# Shaping a nanobody against a DUF3572 protein

The target is a DUF3572 domain-containing protein from Alphaproteobacteria.

Target sequence: MKAEEAETIAIRALAFIASDPEALNGFLRMTGIAPETLAPRAGDPEILGGVLDFLLGNESRLLAFSESEGLDPRLPAAARRALPGADIGDEWSGA

Starting nanobody, numbered sequentially along its chain: QVQLQESGGGLVQAGGSLRLSCAASGNSGGFLRMGWYRQAPGKEREFVAAISLSGRTGYADSVKGRFTISRDNAKNTVYLQMNSLKPEDTAVYYCASRRPDYWGQGTQVTVSS

Backbone model:
Amino acid sequence: MKAEEAETIAIRALAFIASDPEALNGFLRMTGIAPETLAPRAGDPEILGGVLDFLLGNESRLLAFSESEGLDPRLPAAARRALPGADIGDEWSGA
Amino acid sequence: QVQLQESGGGLVQAGGSLRLSCAASGNSGGFLRMGWYRQAPGKEREFVAAISLSGRTGYADSVKGRFTISRDNAKNTVYLQMNSLKPEDTAVYYCASRRPDYWGQGTQVTVSS
Repeated sequence: MKAEEAETIAIRALAFIASDPEALNGFLRMTGIAPETLAPRAGDPEILGGVLDFLLGNESRLLAFSESEGLDPRLPAAARRALPGADIGDEWSGA
Repeated sequence: QVQLQESGGGLVQAGGSLRLSCAASGNSGGFLRMGWYRQAPGKEREFVAAISLSGRTGYADSVKGRFTISRDNAKNTVYLQMNSLKPEDTAVYYCASRRPDYWGQGTQVTVSS
């Protein structure tokens, strides 16, 4: 999967969780992100990777997202691998 | 302006344990990718462990299975639990963030044989 496609899927996932107050609060608690930071930084690949991790951690939410978007439910996991933060050890040791 | 403050370093016998803490302050965005590096005398600084925004972790091969990184988002604090310590783990341990890059002042860990 290309990075641009992965970013598009992740942005759609962000919009999906933002439309549900319970999901949005869960994401903010998981990441510690200040609520006012999220929208201006929605294109940050680190945030987008976090969004996909949040989605992948709840099968019901993952399936609901995939159905609402008409996506193969396996695509969010593939998108996660194409974004930064999927392999922390390599990313930090290569600095 | 973000400041990173390490604590928990000290002297410990081989086979012992220490827990390092890193408290982040001044982070208006509430958003840091945090980890640990270490530097032994005469050596280059090396990666030890890191934790992502969502809680994914990564470790250097030399510490896998012995060290555990964790995060308390409510306290803006990251921890490094160091078990089964070896003399080779002796170093100054630095808390760090990436994108943006910040560094702590370092805390000395000394493991005696």

All structures and outcomes here are computational predictions, judged at the binding interface, and none is measured.

## The charged contacts and their neighbours

Our model estimates that p.Arg56Ile diminishes binding relative to the starting design, our running best. In CDR2, Arg56 forms a salt bridge with target Asp53 and lies against target Arg80 despite their like charges. Isoleucine cannot pair with a carboxylate, a likely reason for the loss, though the variant has no reliable pose.

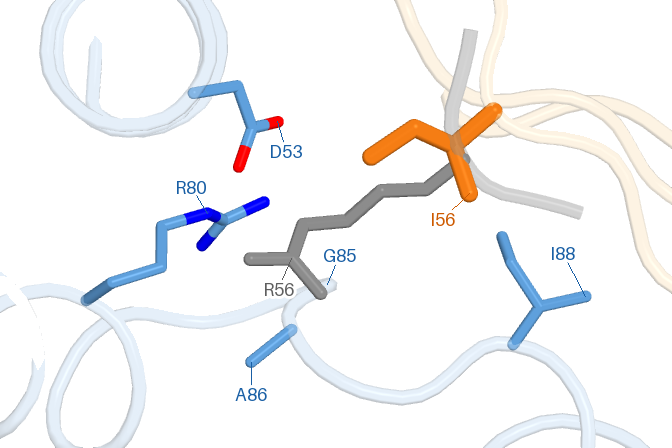
The p.Arg56Ile site, with the old side chain gray, the new one orange and target residues, including Asp53 and Arg80, blue. Only one of the repeated predictions is pictured each time, with dashes for its possible hydrogen bonds; the text follows the consensus of the predictions, so the two can differ.

For p.Gly29Val, the prediction is strongly unfavorable. Gly29 in CDR1 only grazes target Thr37, and the variant cannot be placed with confidence. Contacts do not explain the loss; the loop may need a backbone shape that branched valine resists.

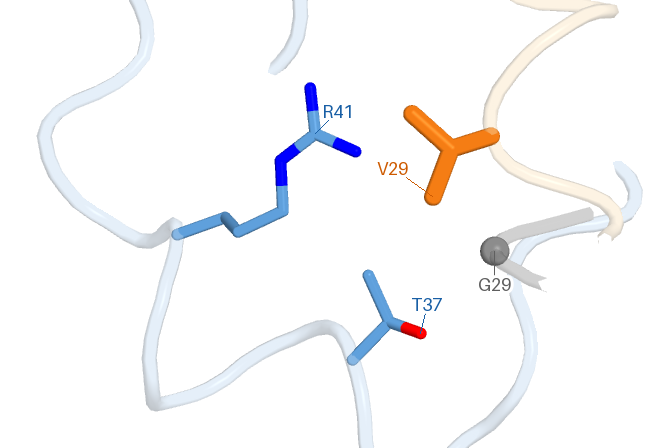
The p.Gly29Val variant laid onto the earlier pose, near target Thr37 and Arg41.

The p.Gly30Ser + p.Arg33Val variant is predicted to bind less strongly. In CDR1, Ser30 skims the target much as glycine does. Val33 keeps the packing against target Glu46 and adds target Trp92, but gives up arginine's salt bridges to target Asp44 and Glu46. Binder Leu53 also loses its packing on target Ile47. These losses may outweigh the gain, but neither change is isolated.

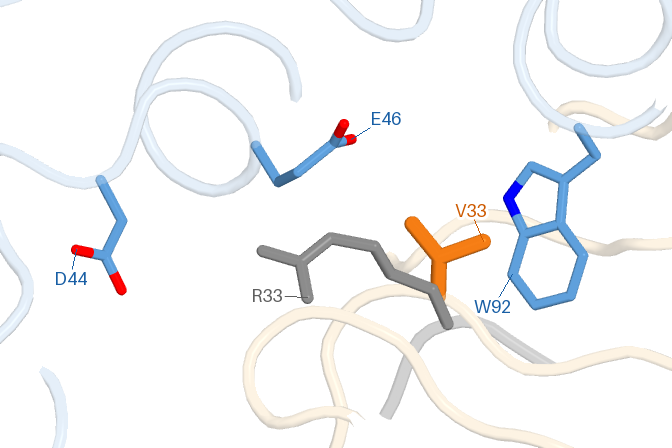
The p.Arg33Val change beside target Asp44, Glu46 and Trp92.

Predicted binding of p.Gly35Tyr + p.Ser54Ile falls far below the running best, with no dependable pose. Gly35 in CDR1 sits at the edge of target Trp92, where a large ring may not fit. Ser54 in CDR2 rests on target Met30 and hydrogen-bonds to target Asp53, which isoleucine's side chain cannot do. Either change could be responsible.

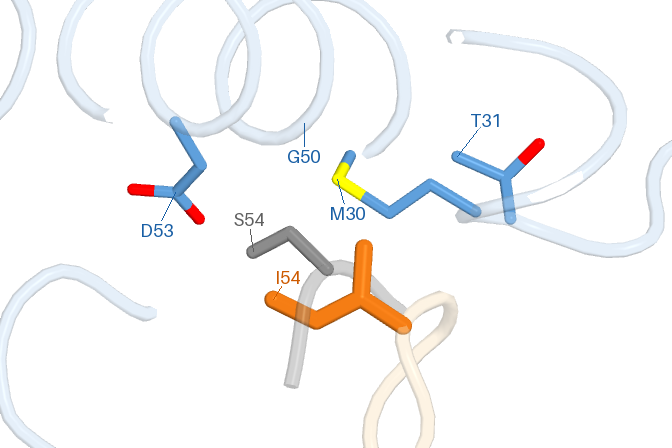
The p.Ser54Ile change among target Met30, Thr31, Gly50 and Asp53.

Our model estimates that p.Arg33Lys greatly diminishes binding. Lysine keeps the charge that pairs Arg33 with target Asp44 and Glu46, yet no trustworthy complex emerges. Positive charge alone thus seems insufficient here, and side-chain shape may matter.

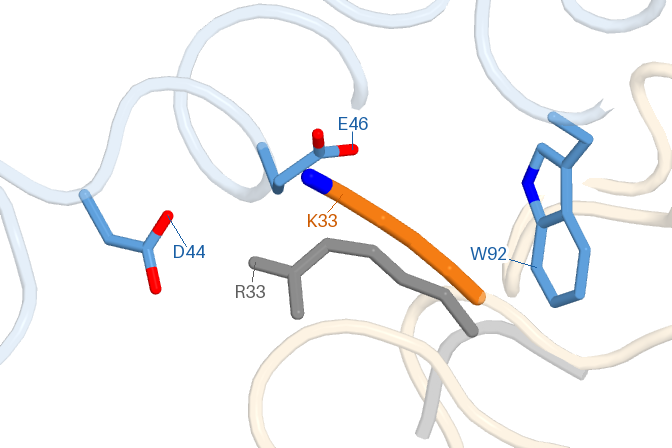
The p.Arg33Lys variant laid onto the earlier pose, with target Asp44, Glu46 and Trp92.

## The CDR2 and CDR3 surfaces

The pairing of p.Ser52Arg + p.Arg56Gly with the target is computed to be highly unfavorable. Ser52 in CDR2 lightly touches target Ile88, while Arg56 supplies the salt bridge to target Asp53. The new geometry is uncertain, but an arginine elsewhere in the loop apparently cannot stand in for Arg56.

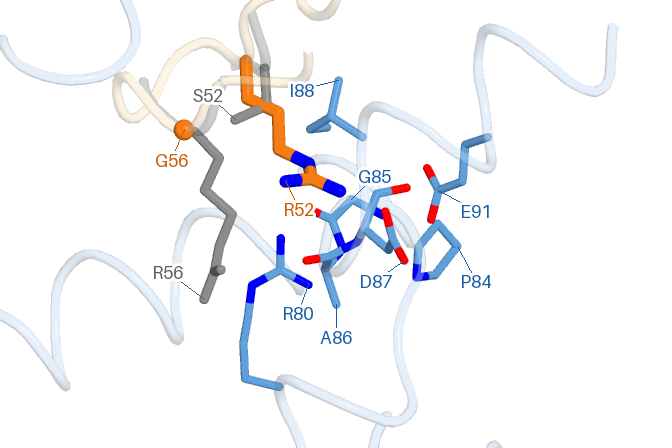
The p.Ser52Arg + p.Arg56Gly variant laid onto the earlier pose, near target Arg80, Asp87 and Ile88.

The p.Arg56Tyr variant is expected to bind far less strongly. Tyrosine offers bulk and a hydroxyl but no positive charge for target Asp53, and the model finds no convincing arrangement. Together with the isoleucine result, this suggests that packing surface cannot replace the salt bridge.

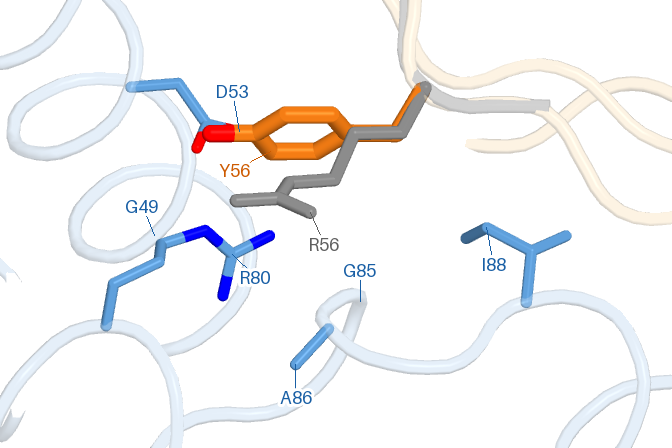
The p.Arg56Tyr variant laid onto the earlier pose, near target Asp53, Arg80 and Ile88.

Modelled binding of p.Ser52Tyr + p.Arg56Gly badly underperforms the running best, and its pose is unresolved. Glycine again removes the side chain that meets target Asp53 and Arg80, while tyrosine may crowd target Ile88. Because both Ser52 replacements accompany the loss of Arg56, their own cost is unknown.

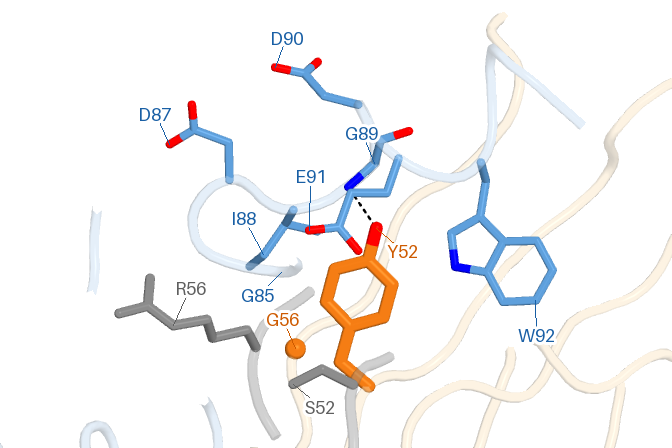
The p.Ser52Tyr + p.Arg56Gly changes with target Asp87, Ile88 and Trp92.

Our model estimates that p.Ser97Gly sharply diminishes binding. Ser97 in CDR3 only brushes target Trp92, and the variant has no settled pose, so contacts offer little explanation. Glycine may loosen the base of the loop that presents binder Arg98 and Arg99.

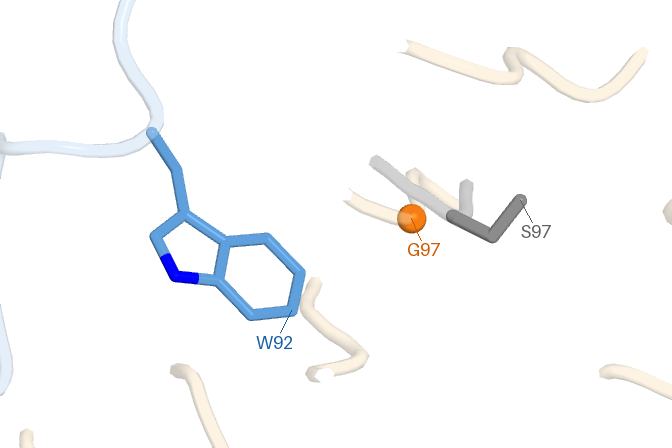
The p.Ser97Gly change beside target Trp92.

For p.Leu53Arg, the prediction is strongly unfavorable. Leu53 in CDR2 nestles against target Thr31, Ile33 and Ile47, a largely nonpolar patch. The variant cannot be positioned reliably, plausibly because burying a long, charged side chain there is costly.

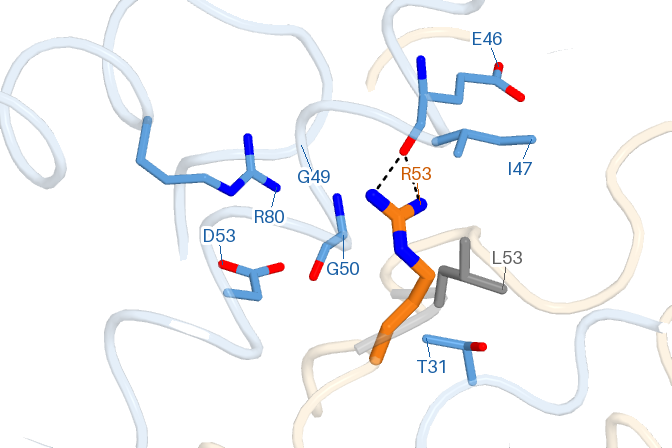
The p.Leu53Arg change with target Thr31, Ile47, Gly50 and Asp53.

The p.Thr57Arg variant is predicted to bind about as strongly as the running best and is not carried forward. Threonine and arginine alike make only glancing contact with target Ile88. This CDR2 position seems to accept the added size and charge because it contributes little to the interface.

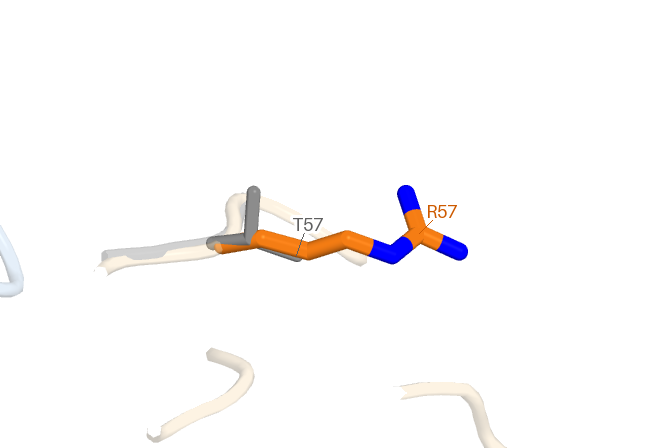
The p.Thr57Arg change, with no target residue close enough to draw.

Predicted binding of p.Leu53Met + p.Arg56Thr trails the running best by a wide margin, without a credible pose. Methionine puts a more flexible chain where leucine meets target Thr31, Ile33 and Ile47, and short, neutral threonine cannot form the salt bridge to target Asp53. Losing Arg56 may be explanation enough.

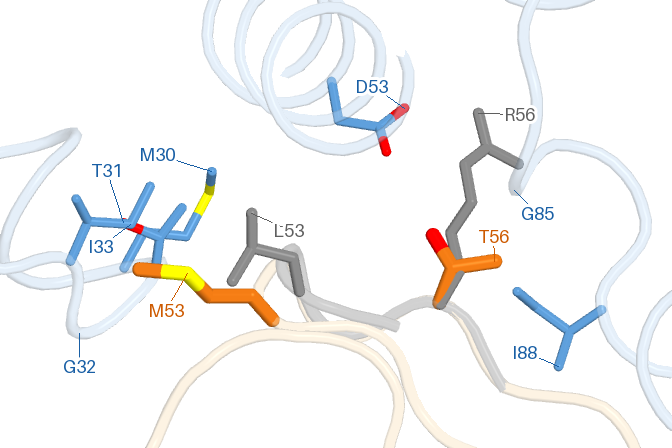
The p.Leu53Met + p.Arg56Thr variant laid onto the earlier pose, near target Thr31, Ile33 and Asp53.

Our model estimates that p.Leu53Ile + p.Ser54Leu greatly diminishes binding. Isoleucine keeps binder position 53 nonpolar, whereas leucine at 54 adds bulk beside target Met30 and removes the hydroxyl that bonds to target Asp53. The latter is the larger chemical change, but the placement is uncertain and the effects are not separated.

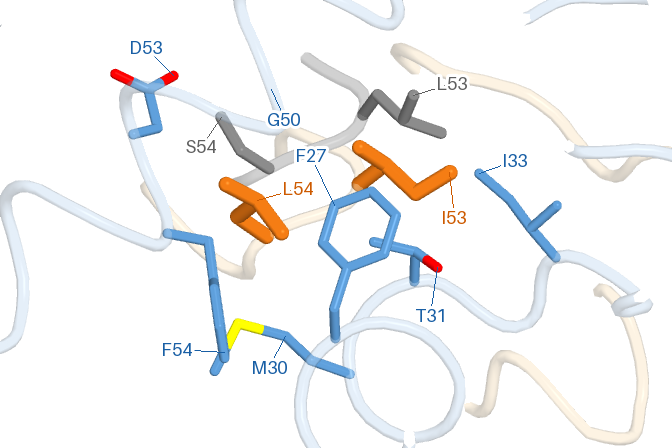
The p.Leu53Ile + p.Ser54Leu changes among target Met30, Thr31, Ile33 and Asp53.

Against this target, p.Arg98Val is computed to be very unfavorable. Arg98 in CDR3 hydrogen-bonds to the backbone of target Glu91 and lies against target Trp92. No clear pose emerges for valine, which has no side-chain donor and probably too little reach for that role.

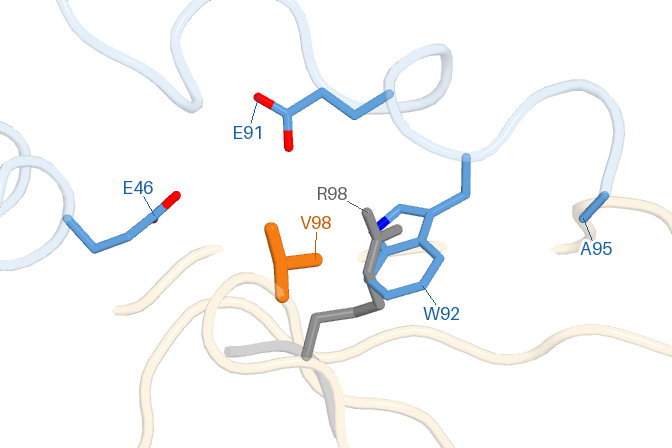
The p.Arg98Val change with target Glu46, Glu91 and Trp92.

## CDR1 and the adjoining loops

The p.Phe31Gly variant is predicted to bind more strongly, and it becomes the running best. Phe31 in CDR1 packs against target Arg41, Glu46 and Ile47. Gly31 instead uses its backbone to hydrogen-bond with target Arg41 and the backbone of target Gly32. Elsewhere, binder Arg56 gains packing on target Ile88, and binder Arg71 bonds to the backbone of target Met30. Removing the ring may let the main chains approach more closely, repaying the lost packing.

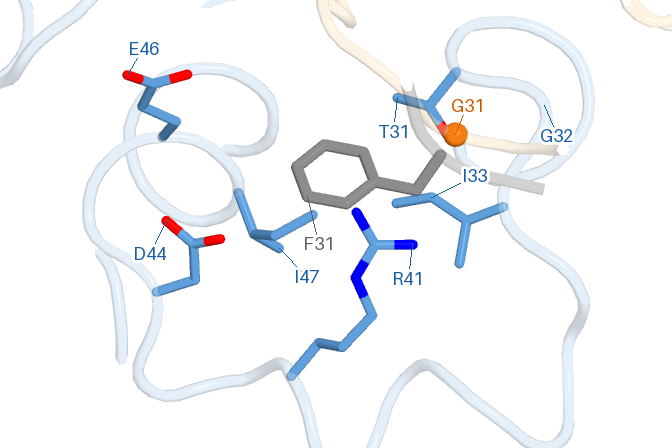
The p.Phe31Gly change near target Gly32, Arg41, Glu46 and Ile47.

Modelled binding of p.Gly35Asp + p.Ser54Gln falls far short of the new running best, with no reliable placement. Aspartate brings a charge near the ring of target Trp92. Glutamine can still hydrogen-bond, but may be too long for serine's place by target Met30 and Asp53. One or both sites may need a small residue.

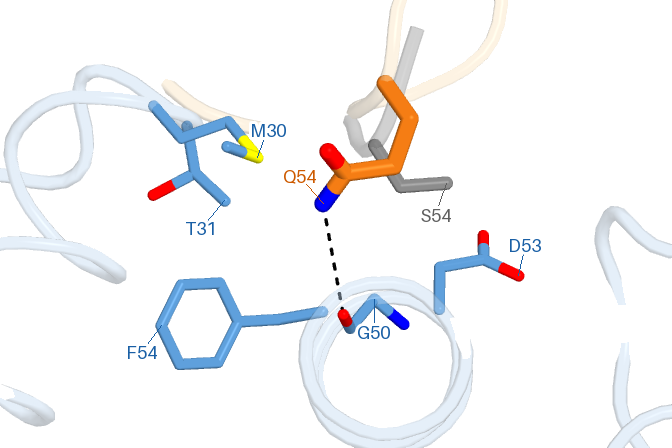
The p.Ser54Gln change beside target Met30, Thr31 and Asp53.

Our model estimates that p.Arg33Lys + p.Arg99His greatly diminishes binding. In the running best, both arginines form salt bridges with target Glu46. In the variant the pose shifts: Lys33 lies against target Ile88 and Trp92, and His99 in CDR3 hydrogen-bonds to target Arg41 and Glu46. Binder Leu32 gains packing on target Phe27, Thr31 and Ile47, but binder Gly31 loses its bond to target Gly32, and framework Phe47 leaves target Trp92 and Ser93. The new contacts apparently cannot offset these losses and the missing salt bridges.

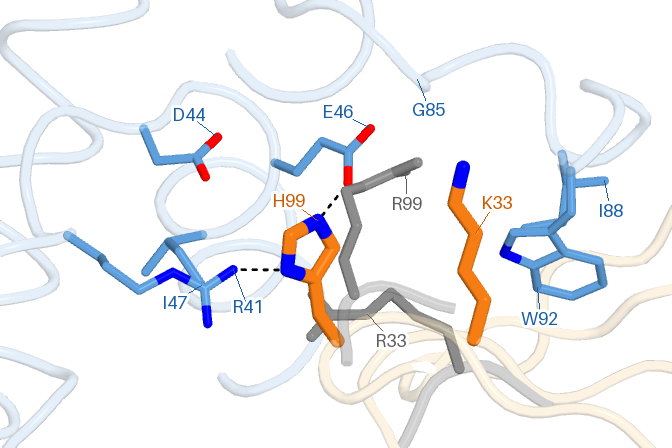
The p.Arg33Lys + p.Arg99His changes, with the old binder laid onto the new pose, near target Arg41, Glu46, Ile88 and Trp92.

For p.Arg33Asp + p.Leu53Ile, the prediction is favorable, and both changes join Gly31 in the running best. Asp33 gives up the salt bridge and sits near the like charge of target Glu46, yet makes a backbone hydrogen bond to that residue and packs against it and target Ile88. Ile53 keeps leucine's contacts with target Thr31 and Ile47 and adds target Gly50.

The neighbours adjust too. Binder Gly31 switches its backbone partner from target Gly32 to Thr31, target Ile88 trades binder Ser52 and Arg56 for binder Ala50, and Arg56 settles against target Ala86. A closer overall fit may outweigh the charge repulsion, though neither change can take the credit alone.

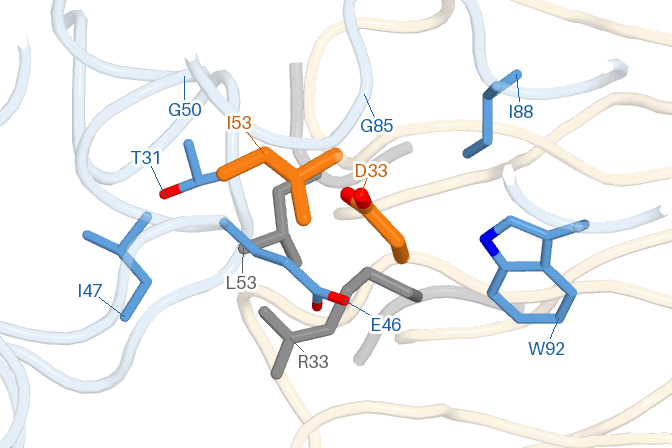
The p.Arg33Asp + p.Leu53Ile changes among target Thr31, Glu46, Ile47, Gly50 and Ile88.

The p.Gly31Tyr + p.Gly58Arg variant is expected to bind far less strongly and is not kept. Tyrosine restores a ring where Gly31 bonds through its backbone to target Thr31 and Arg41. Arginine adds bulk where Gly58 in CDR2 skirts target Ile88 and Gly89. Crowding at either site is plausible, but the pose is too uncertain to tell.

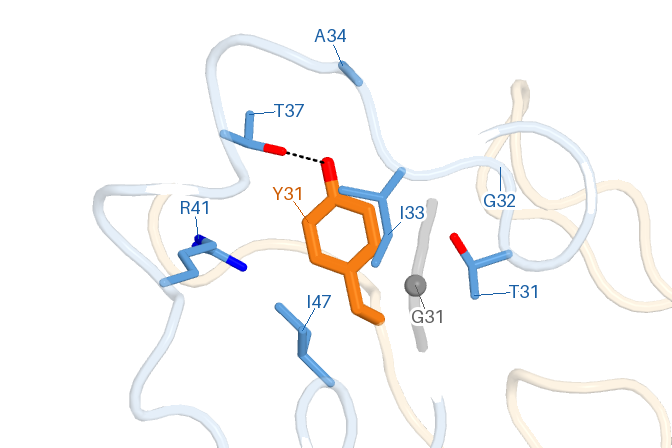
The p.Gly31Tyr change near target Thr31, Gly32 and Arg41.

## The whole interface

The best design overall carries p.Phe31Gly + p.Arg33Asp + p.Leu53Ile. It is predicted to bind far better than the start, with a confidently modelled interface.

Final sequence: QVQLQESGGGLVQAGGSLRLSCAASGNSGGGLDMGWYRQAPGKEREFVAAISISGRTGYADSVKGRFTISRDNAKNTVYLQMNSLKPEDTAVYYCASRRPDYWGQGTQVTVSS

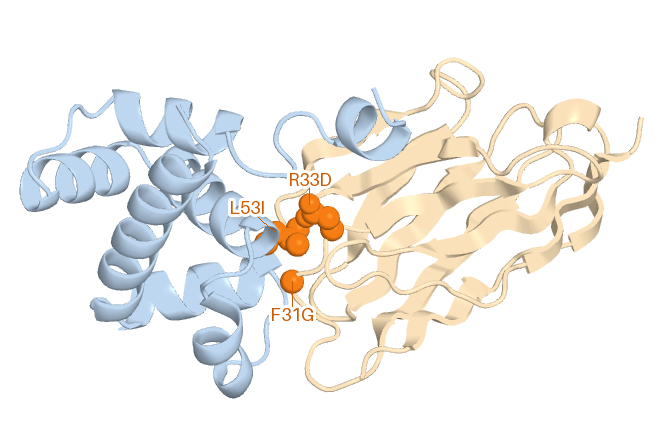
The final complex, with the target pale blue, the binder pale orange and side chains that differ from the start as orange spheres.

In CDR1, the predictions favor glycine at position 31, whose backbone bonds to target Thr31 and Arg41. Position 33 seems to depend on fit against target Glu46 and Ile88 more than on positive charge, with aspartate favored when paired with binder Ile53. In CDR2, the predictions favor a branched nonpolar residue at 53 for target Thr31, Ile47 and Gly50, and a small hydroxyl at 54 and arginine at 56 for target Asp53.

Around target Trp92, the favored design keeps the aromatic framework residues Tyr37 and Phe47, along with binder Ala50 and Arg98. Binder Asn73 bonds to the backbone of target Met30, and binder Arg99 rests on target Glu46 and Pro84. Of these, only Arg98 is tested alone.

The predictions argue against replacing binder Arg56 or Arg98, and against valine at 29, lysine at 33, arginine at 53 or glycine at 97. Paired changes suggest, less firmly, avoiding bulk at binder positions 35, 52, 54 and 58.